Side-chain edits in a minibinder designed against FliH

A lone tryptophan stood out among the alanines, leucines and charged residues of a largely helical site on the flagellar assembly protein FliH from Lysobacter pythonis. A 75-residue minibinder was modelled against this site. All structures, and all verdicts on whether edits strengthened, weakened or maintained binding, came from computation rather than measurement.

Target sequence: MAPGLAASKAVPDGEETEAACVLNESEEETKRIFDEARQEGFKQGMADAEARIHREVEMAEQALIKKHEQRGLKLEETLGRMDKLLSSMQDTLAQRESLLDAEVADLAYAAVCRLLGTWQADGRLIVKLCEAVVAEYRHRPAILRVNTNDLPLVADLRRQELRIEGDPALPPGCCRMEGPAGDYETSMEFRLQSLKEALKAGGEAAS

Starting binder sequence: SSERYEGAFRVELLLGDALLTLYIQIKNGIYEIVVEDENGEVLYYVRGPARSRENVIDAIVEALEEGIERAEEQR

In silico complex, binder last:
Amino acid sequence: MAPGLAASKAVPDGEETEAACVLNESEEETKRIFDEARQEGFKQGMADAEARIHREVEMAEQALIKKHEQRGLKLEETLGRMDKLLSSMQDTLAQRESLLDAEVADLAYAAVCRLLGTWQADGRLIVKLCEAVVAEYRHRPAILRVNTNDLPLVADLRRQELRIEGDPALPPGCCRMEGPAGDYETSMEFRLQSLKEALKAGGEAAS
Amino acid sequence: SSERYEGAFRVELLLGDALLTLYIQIKNGIYEIVVEDENGEVLYYVRGPARSRENVIDAIVEALEEGIERAEEQR
């Protein structure tokens, strides 16, 4: 027991005042610290919000760019398929036109064969063959040789510098032209085959 | 080429001494057949229904026969 410690009088009022001043400064420092932390928290919250917005905008921009690129690739693919389809349609139309020409060529060939059959039945075939050869072979002087039995039928084809002679070695229905450009022997069978090939070639005479 | 017969089948034929150009078109079930001489003058023209292969062949034969006859008359 220290009863002489009534030095409570030694507890200066200045100590309570010093303690009150320290508490006051501590309270004011606490408020200042709180206000600074609140302001820093607000600045940080604003910076974080701006950073989030910036990232969200960037992500949205990248998503739009990718979507636009994907749409561009799909469009390009679609255009490529359309070009392929158009080319296929053009090829089909060209093939159809070729088939139609072949069918008409076959009809024309059949008609010519029927006409020649009529001429053969009438005895005109050798005359028409010789007329064609004379029209084609224009070099003169020339000799047209036919079978001896065909000679009377073609005798009227005689012209200046064109002799017509019988040849028992030539088959009936054949002829041979002899002249400066050489010898040319033919028959209606050979000419029909040549016609068939010309018609099969699609009438190349189209300009 | 031919403006009037665009898309027609065309062939040149020497039938006897007659050089002919035959045009054939079959469109919408109708045949058209033209035979021209070497100068491009029309010797024969026929048009009709393309009912069968034989009916078209008959029409071509007629056109060629008439074309040859008319070509010979011009000589």
């Amino acid at each position: 027991m220290a009863p002489g410690l009534a030095a409570s009088k030694a507890v200066p009022d200045g100590e309570e005042t010093e303690a009150a001043c320290v508490l006051n400064e501590s309270e004011e420092e606490t408020k200042r610290i709180f206000d600074e932390a609140r302001q820093e928290g607000f600045k940080q919250g604003m910076a974080d919000a701006e950073a989030r917005i910036h990232r969200e905008v960037e992500m949205a921009e990248q998503a739009l760019i990718k979507k636009h690129e994907q749409r561009g690739l799909k469009l390009e693919e679609t255009l490529g398929r359309m070009d392929k389809l158009l080319s296929s349609m053009q090829d089909t139309l060209a093939q159809r036109e070729s088939l139609l020409d072949a069918e008409v060529a076959d009809l024309a060939y059949a008609a010519v064969c029927r006409l020649l059959g009529t001429w053969q039945a009438d005895g005109r075939l050798i005359v028409k063959l010789c007329e064609a050869v004379v029209a084609e072979y224009r070099h003169r002087p020339a000799i047209l040789r036919v079978n001896t039995n065909d000679l009377p039928l073609v005798a009227d084809l005689r012209r200046q510098e064109l002799r017509i002679e019988g040849d028992p070695a030539l088959p009936p229905g054949c002829c041979r032209m002899e002249g400066p450009a050489g010898d040319y022997e033919t028959s209606m069978e050979f000419r029909l085959q040549s016609l068939k090939e010309a018609l099969k070639a699609g009438g190349e005479a189209a300009s | 080429s031919s403006e009037r017969y665009e898309g027609a089948f065309r062939v040149e034929l020497l039938l006897g001494d007659a050089l002919l150009t035959l045009y054939i078109q079959i469109k919408n079930g109708i045949y058209e057949i033209v035979v021209e001489d070497e100068n491009g003058e029309v010797l024969y023209y026929v048009r009709g229904p393309a009912r069968s292969r034989e009916n078209v062949i008959d029409a071509i034969v007629e056109a060629l026969e008439e074309g040859i006859e008319r070509a010979e008359e011009q000589r």

Below, residues numbered up to 75 belong to the binder, and all higher numbers to the target. Initially, the binder's first strand placed Phe9 against Val104, Ala105 and Leu199, and Leu15 against the tryptophan, Trp119. Its helix laid Ile57, Ile60 and Val61 over the patch around Ala111, flanked by salt bridges to Asp106, Arg114 and Lys128. Each variant was built on and compared with the incumbent, the best design so far.

The first variant changed arginine 10 to aspartate, leucine 15 to valine, glycine 16 to glutamate and valine 61 to tryptophan, and its predicted affinity was far lower. No reliable pose emerged. A tryptophan may have been too large for the space Val61 filled against Ala111 and Arg114, while shortening Leu15 risked its contact with Trp119.

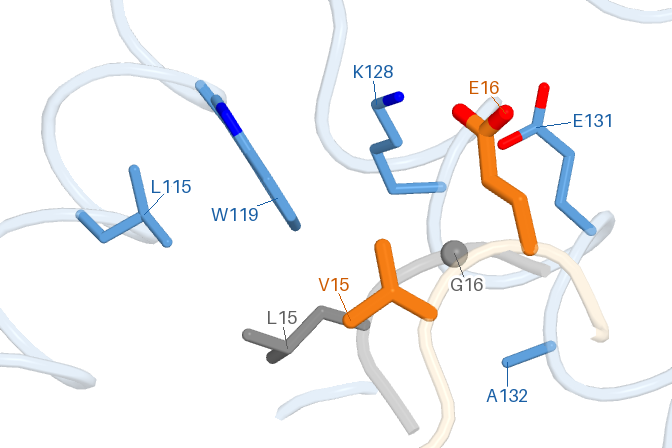
Glycine 16 to glutamate and leucine 15 to valine, overlaid on the earlier pose near Trp119, Lys128 and Glu131, with old side chains gray, new ones orange and target residues blue. Dashes in these pictures mark polar contacts in a single prediction; some don't hold up in repeat predictions, and the text doesn't count them.

Changing phenylalanine 9 to isoleucine, isoleucine 57 to aspartate, valine 61 to glutamine and leucine 64 to tryptophan was expected to reduce affinity sharply. The binder could not be placed with confidence. Ile57 had covered Leu107, Ala110 and Ala111, a nonpolar surface that would poorly compensate a carboxylate for lost water.

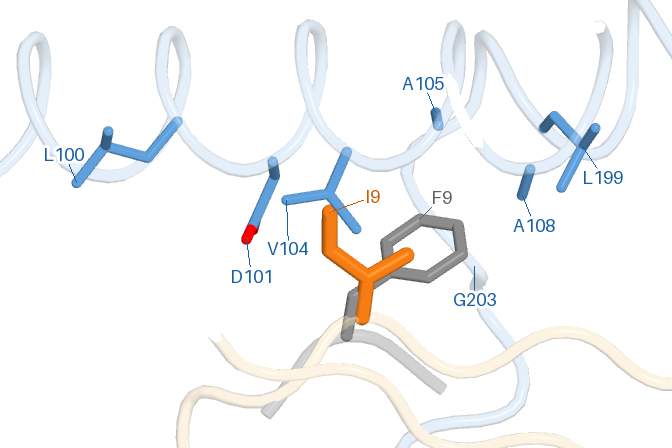
Phenylalanine 9 to isoleucine, overlaid on the earlier pose beside Val104, Ala105 and Leu199.

Leucine 14 to isoleucine, leucine 15 to phenylalanine, isoleucine 68 to alanine and glutamate 72 to lysine together gave much lower predicted affinity. The pose was again uncertain. Both residues contacting Trp119 had been altered, and a lysine replaced the acidic partner of Lys128, plausibly turning attraction into repulsion.

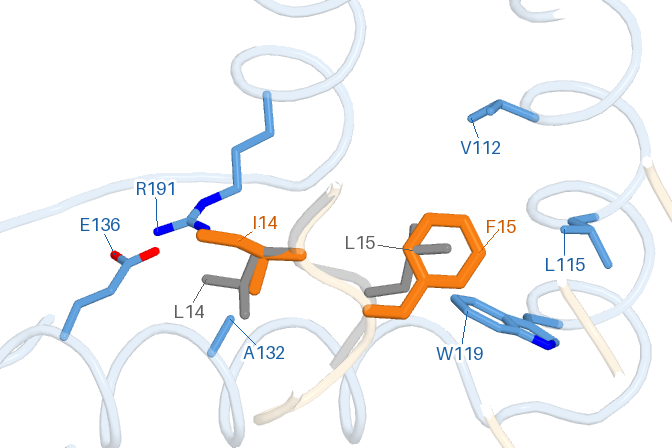
Leucine 15 to phenylalanine and leucine 14 to isoleucine, with Trp119, Ala132 and Glu136.

With leucine 14 to isoleucine, glycine 16 to asparagine, arginine 53 to glutamine and isoleucine 68 to leucine, predicted affinity fell steeply. Asn16 and Leu68 both lay against Trp119, but Ile14 no longer reached Ala132 or Glu136. The neutral Gln53 kept Leu107 while giving up the salt bridge to Asp106. These losses could not be weighed separately.

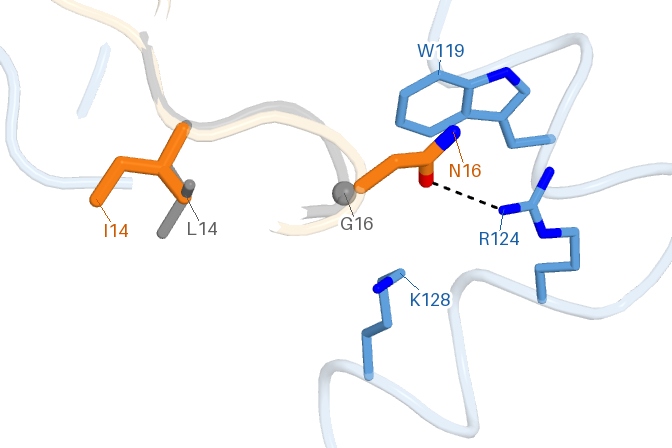
Glycine 16 to asparagine and leucine 14 to isoleucine, with the old binder overlaid on the new pose near Trp119, Arg124 and Lys128.

The next variant carried aspartate 17 to tyrosine, arginine 53 to leucine, glutamate 54 to glutamine and leucine 64 to phenylalanine, and was expected to bind much more weakly. It yielded no dependable pose. Removing the like charge near Glu131 evidently did not offset the rest, which included neutralizing partners of both Asp106 and Arg114.

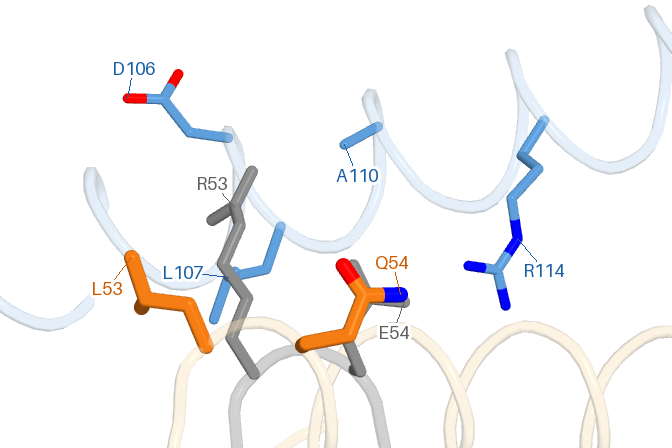
Arginine 53 to leucine and glutamate 54 to glutamine, with Asp106, Leu107 and Arg114.

Serine 1 to tyrosine, arginine 10 to valine, isoleucine 57 to tyrosine and valine 61 to threonine lowered predicted affinity greatly. No convincing complex formed in the model. Ser1 and Arg10 had made little or no target contact, so suspicion fell on the added bulk and hydroxyl groups over the nonpolar patch around Ala111.

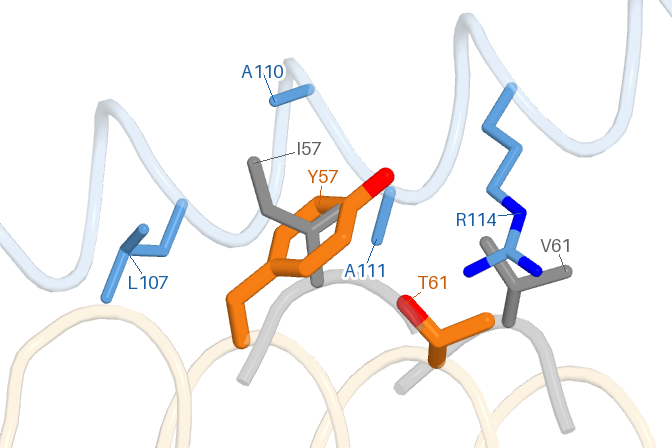
Isoleucine 57 to tyrosine and valine 61 to threonine, with Leu107, Ala110, Ala111 and Arg114.

After leucine 14 to alanine, leucine 15 to isoleucine, arginine 53 to tyrosine and aspartate 58 to tyrosine, predicted affinity was essentially unchanged. The binder shifted, and Tyr53 traded the Asp106 salt bridge for contacts with Met89, Gln90, Leu93 and Leu99 while retaining Leu107. This broader packing may have balanced the withdrawal of Ala14 from the target and the lost bridge between residue 58 and Arg114. The starting design remained the incumbent.

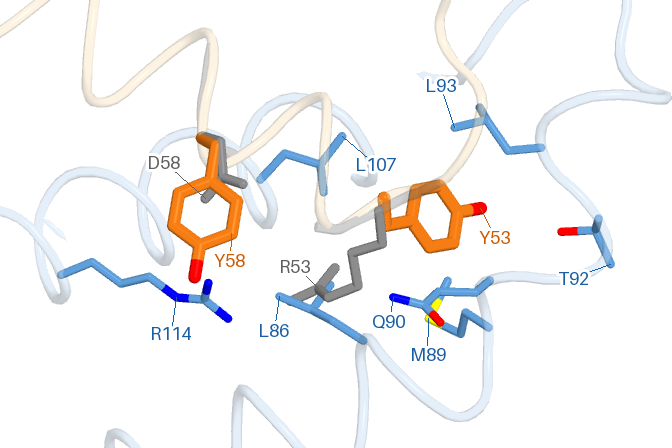
Arginine 53 to tyrosine and aspartate 58 to tyrosine, with the old binder overlaid on the new pose near Met89, Leu93, Leu107 and Arg114.

Valine 11 to alanine, glutamate 54 to aspartate, valine 61 to alanine and glutamate 65 to aspartate gave higher predicted affinity. Although every side chain became shorter, Ala11 still met Leu199, Asp54 still paired with Arg114, and Ala61 kept Ala111 while releasing Arg114. Asp65 stayed against Leu115 and gained a salt bridge to Arg124. The strand also rearranged: Leu13 engaged Leu199, Leu15 moved from Trp119 to Leu195, and Leu14 left Ala132 and Glu136. Smaller residues may have let the binder settle closer, though no single edit could be credited. All four were carried forward.

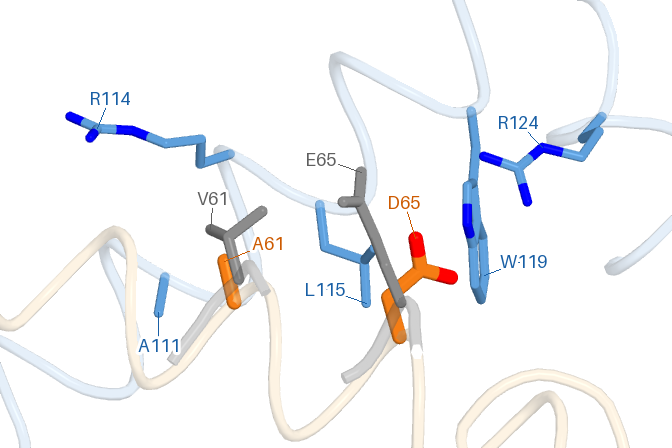
Valine 61 to alanine and glutamate 65 to aspartate, with Ala111, Arg114, Leu115 and Arg124.

Predicted affinity was lower for phenylalanine 9 to leucine, leucine 14 to threonine, alanine 61 to valine and aspartate 65 to serine. Leu9 missed Ala108 and Gly203, which the ring had reached, and the uncharged Ser65 lost the Arg124 bridge. Val61 regained Arg114 and Leu15 returned to Trp119, while the strand's hold on Leu195 and Leu199 loosened, largely undoing the preceding rearrangement.

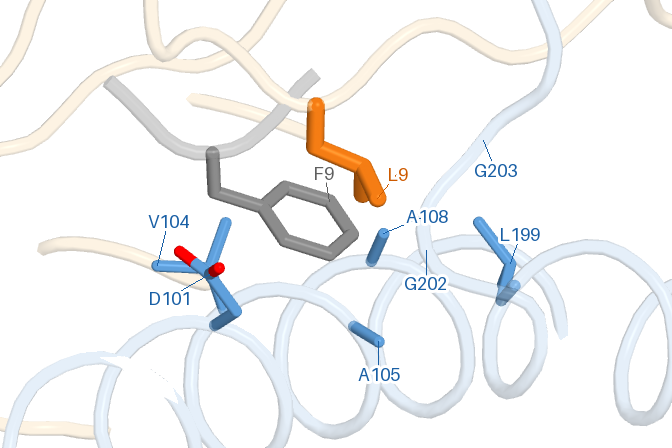
Phenylalanine 9 to leucine, with Val104, Ala105, Ala108, Leu199 and Gly203.

Glutamate 12 to alanine, isoleucine 24 to valine, isoleucine 60 to valine and aspartate 65 to proline were expected to reduce affinity severely. The pose could not be trusted. The valines offered less hydrocarbon to Val104, Leu107 and Ala108, and proline both removed the partner of Arg124 and risked distorting the binder's helix.

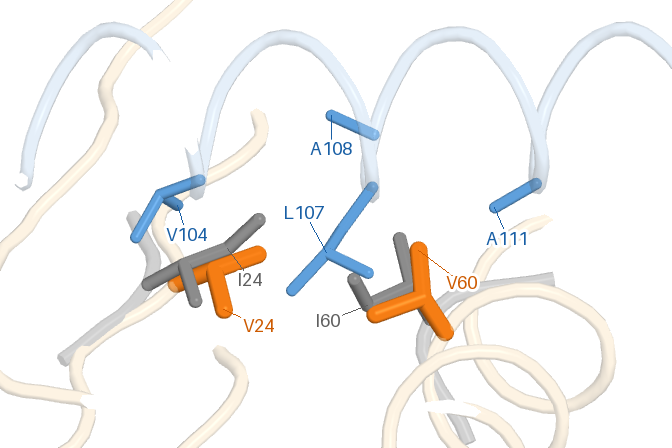
Isoleucine 60 to valine and isoleucine 24 to valine, overlaid on the earlier pose beside Val104, Leu107, Ala108 and Ala111.

Glutamate 6 to proline, phenylalanine 9 to tyrosine, aspartate 17 to alanine and lysine 27 to arginine were expected to enhance affinity. Tyr9 kept the ring's contacts except Ala108 and added a hydrogen bond to the Leu199 backbone. Elsewhere, Asp65 gained a hydrogen bond to Trp119. Residues 6 and 27 made no lasting target contact, and residue 17 only grazed Glu131, Ala132 and Ala135, before and after. The tyrosine hydroxyl was thus a plausible but unproven contributor. This variant became the incumbent.

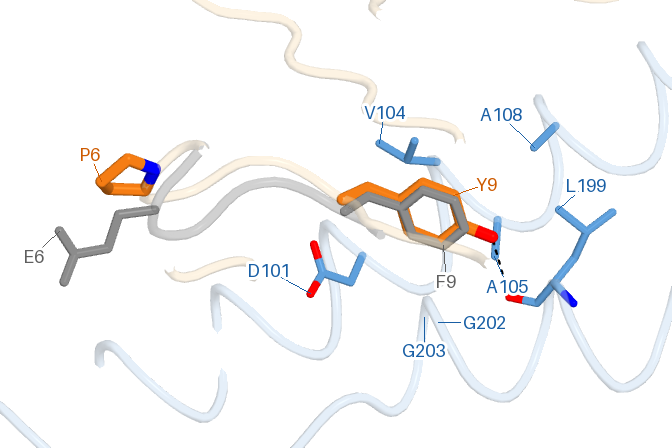
Phenylalanine 9 to tyrosine and glutamate 6 to proline, with Val104, Ala105, Leu199, Gly202 and Gly203.

A large drop in predicted affinity followed arginine 10 to lysine, leucine 14 to arginine, isoleucine 57 to valine and glutamate 72 to phenylalanine. Val57 retained the isoleucine's partners. Phe72 rested on Ala132, and Glu69 took over the bridge to Lys128. However, Leu15 left Leu195, Asp65 lost its bond to Trp119, and Arg75 approached the similarly charged Arg138. The cost may therefore have been indirect.

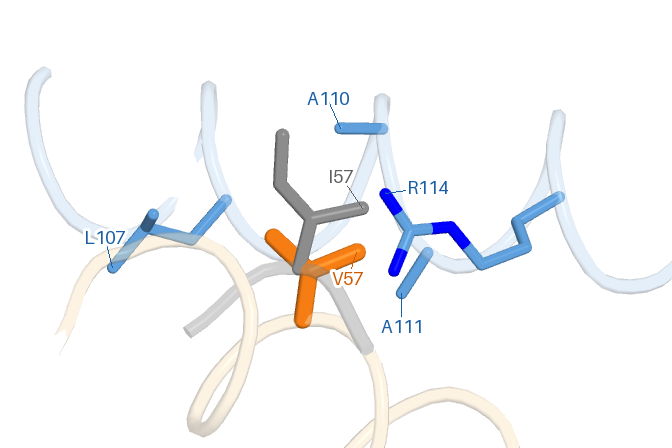
Isoleucine 57 to valine, with Leu107, Ala110, Ala111 and Arg114.

For alanine 11 to glutamate, leucine 13 to isoleucine, glycine 16 to aspartate and isoleucine 26 to valine, predicted affinity was far lower. Glu11 put a charge against the nonpolar Leu199, Ile13 lost Leu199 and only brushed Leu195, and Tyr9 lost its hydrogen bond and both glycine contacts. Asp16 paired with Lys128 but sat near Glu131, apparently poor compensation for the disturbed strand.

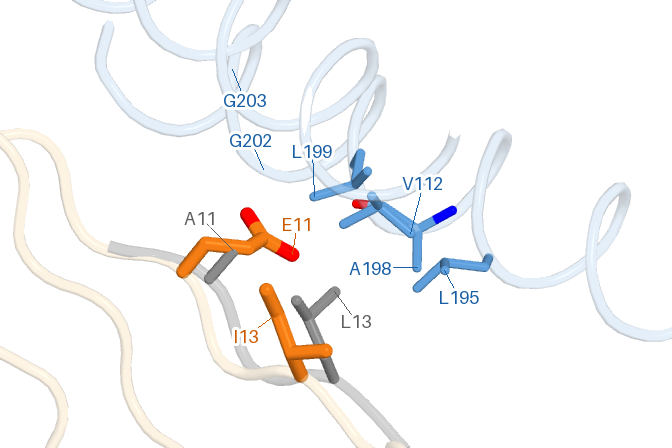
Alanine 11 to glutamate and leucine 13 to isoleucine, with Leu195, Ala198, Leu199 and Gly202.

Tyrosine 9 to tryptophan, leucine 13 to valine, aspartate 54 to threonine and glutamate 72 to arginine reduced predicted affinity. Trp9 reached Asp101 and Ala108 but lacked the backbone hydrogen bond. The shorter Val13 scarcely met Leu195 or Leu199, and Thr54 could not form a salt bridge with Arg114. Arg72 paired with Glu131 in place of Lys128, relieving a like-charge contact without rescuing the variant.

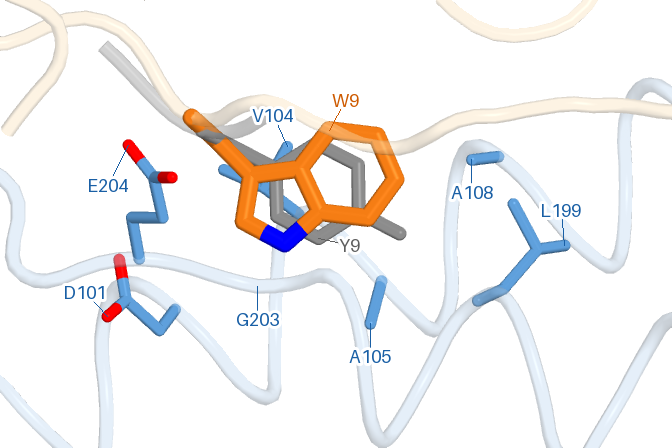
Tyrosine 9 to tryptophan, with Asp101, Val104, Ala108 and Leu199.

Combining tyrosine 9 to phenylalanine, isoleucine 57 to phenylalanine, alanine 61 to methionine and glutamate 72 to isoleucine was expected to reduce affinity greatly. The binder moved: Phe57 lost Leu107, Met61 extended to Arg114 and Leu115, and Ile72 touched Lys128 without a salt bridge. Residues 9, 11 and 13 all left Leu199. Since Phe9 had been tolerated earlier, added bulk on the helix seemed a likelier cause of the shift than the missing hydroxyl.

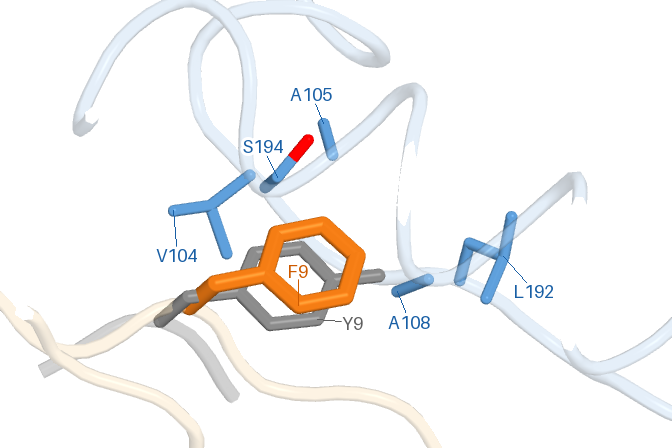
Tyrosine 9 to phenylalanine, with the old binder overlaid on the new pose near Val104, Ala105, Ala108 and Leu192.

The best design overall carried Pro6, Tyr9, Ala11, Ala17, Arg27, Asp54, Ala61 and Asp65. It had a confidently modelled interface and higher predicted affinity than the start.

Final binder sequence: SSERYPGAYRAELLLGAALLTLYIQIRNGIYEIVVEDENGEVLYYVRGPARSRDNVIDAIAEALDEGIERAEEQR

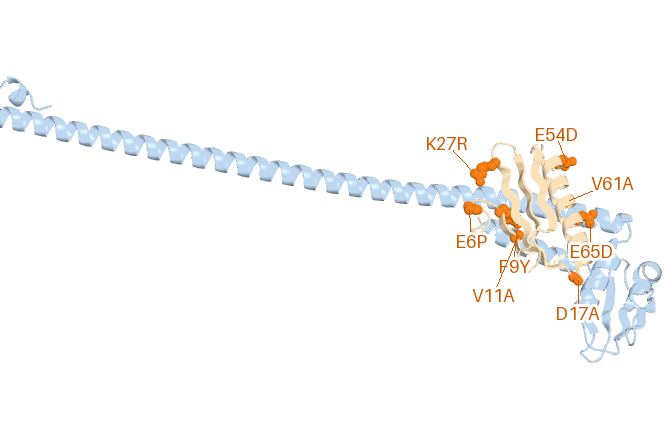
The final complex, with the target pale blue, the binder pale orange and side chains differing from the start as orange spheres.

Because edits always came in groups, preferences at single positions remained inferences. On the binder's strand, the predictions favored tyrosine at 9, covering Val104 and Ala105 and bonding to the Leu199 backbone, with alanine at 11 and leucines at 13 and 15 against Leu195 and Leu199. On the helix, they favored isoleucines at 57 and 60 and a small residue at 61 over Leu107 and Ala111, with Ile68 against Trp119. Acidic side chains suited the basic rim: 54 and 58 for Arg114, 72 for Lys128, and aspartate at 65 for both Arg124 and Trp119. The Asp106 salt bridge appeared dispensable, as the best design lacked it. The combinations to avoid, by these predictions, included bulky or polar residues at 57 and 61, a charge at 11, β-branched residues at 13, and loss of the acid at 65.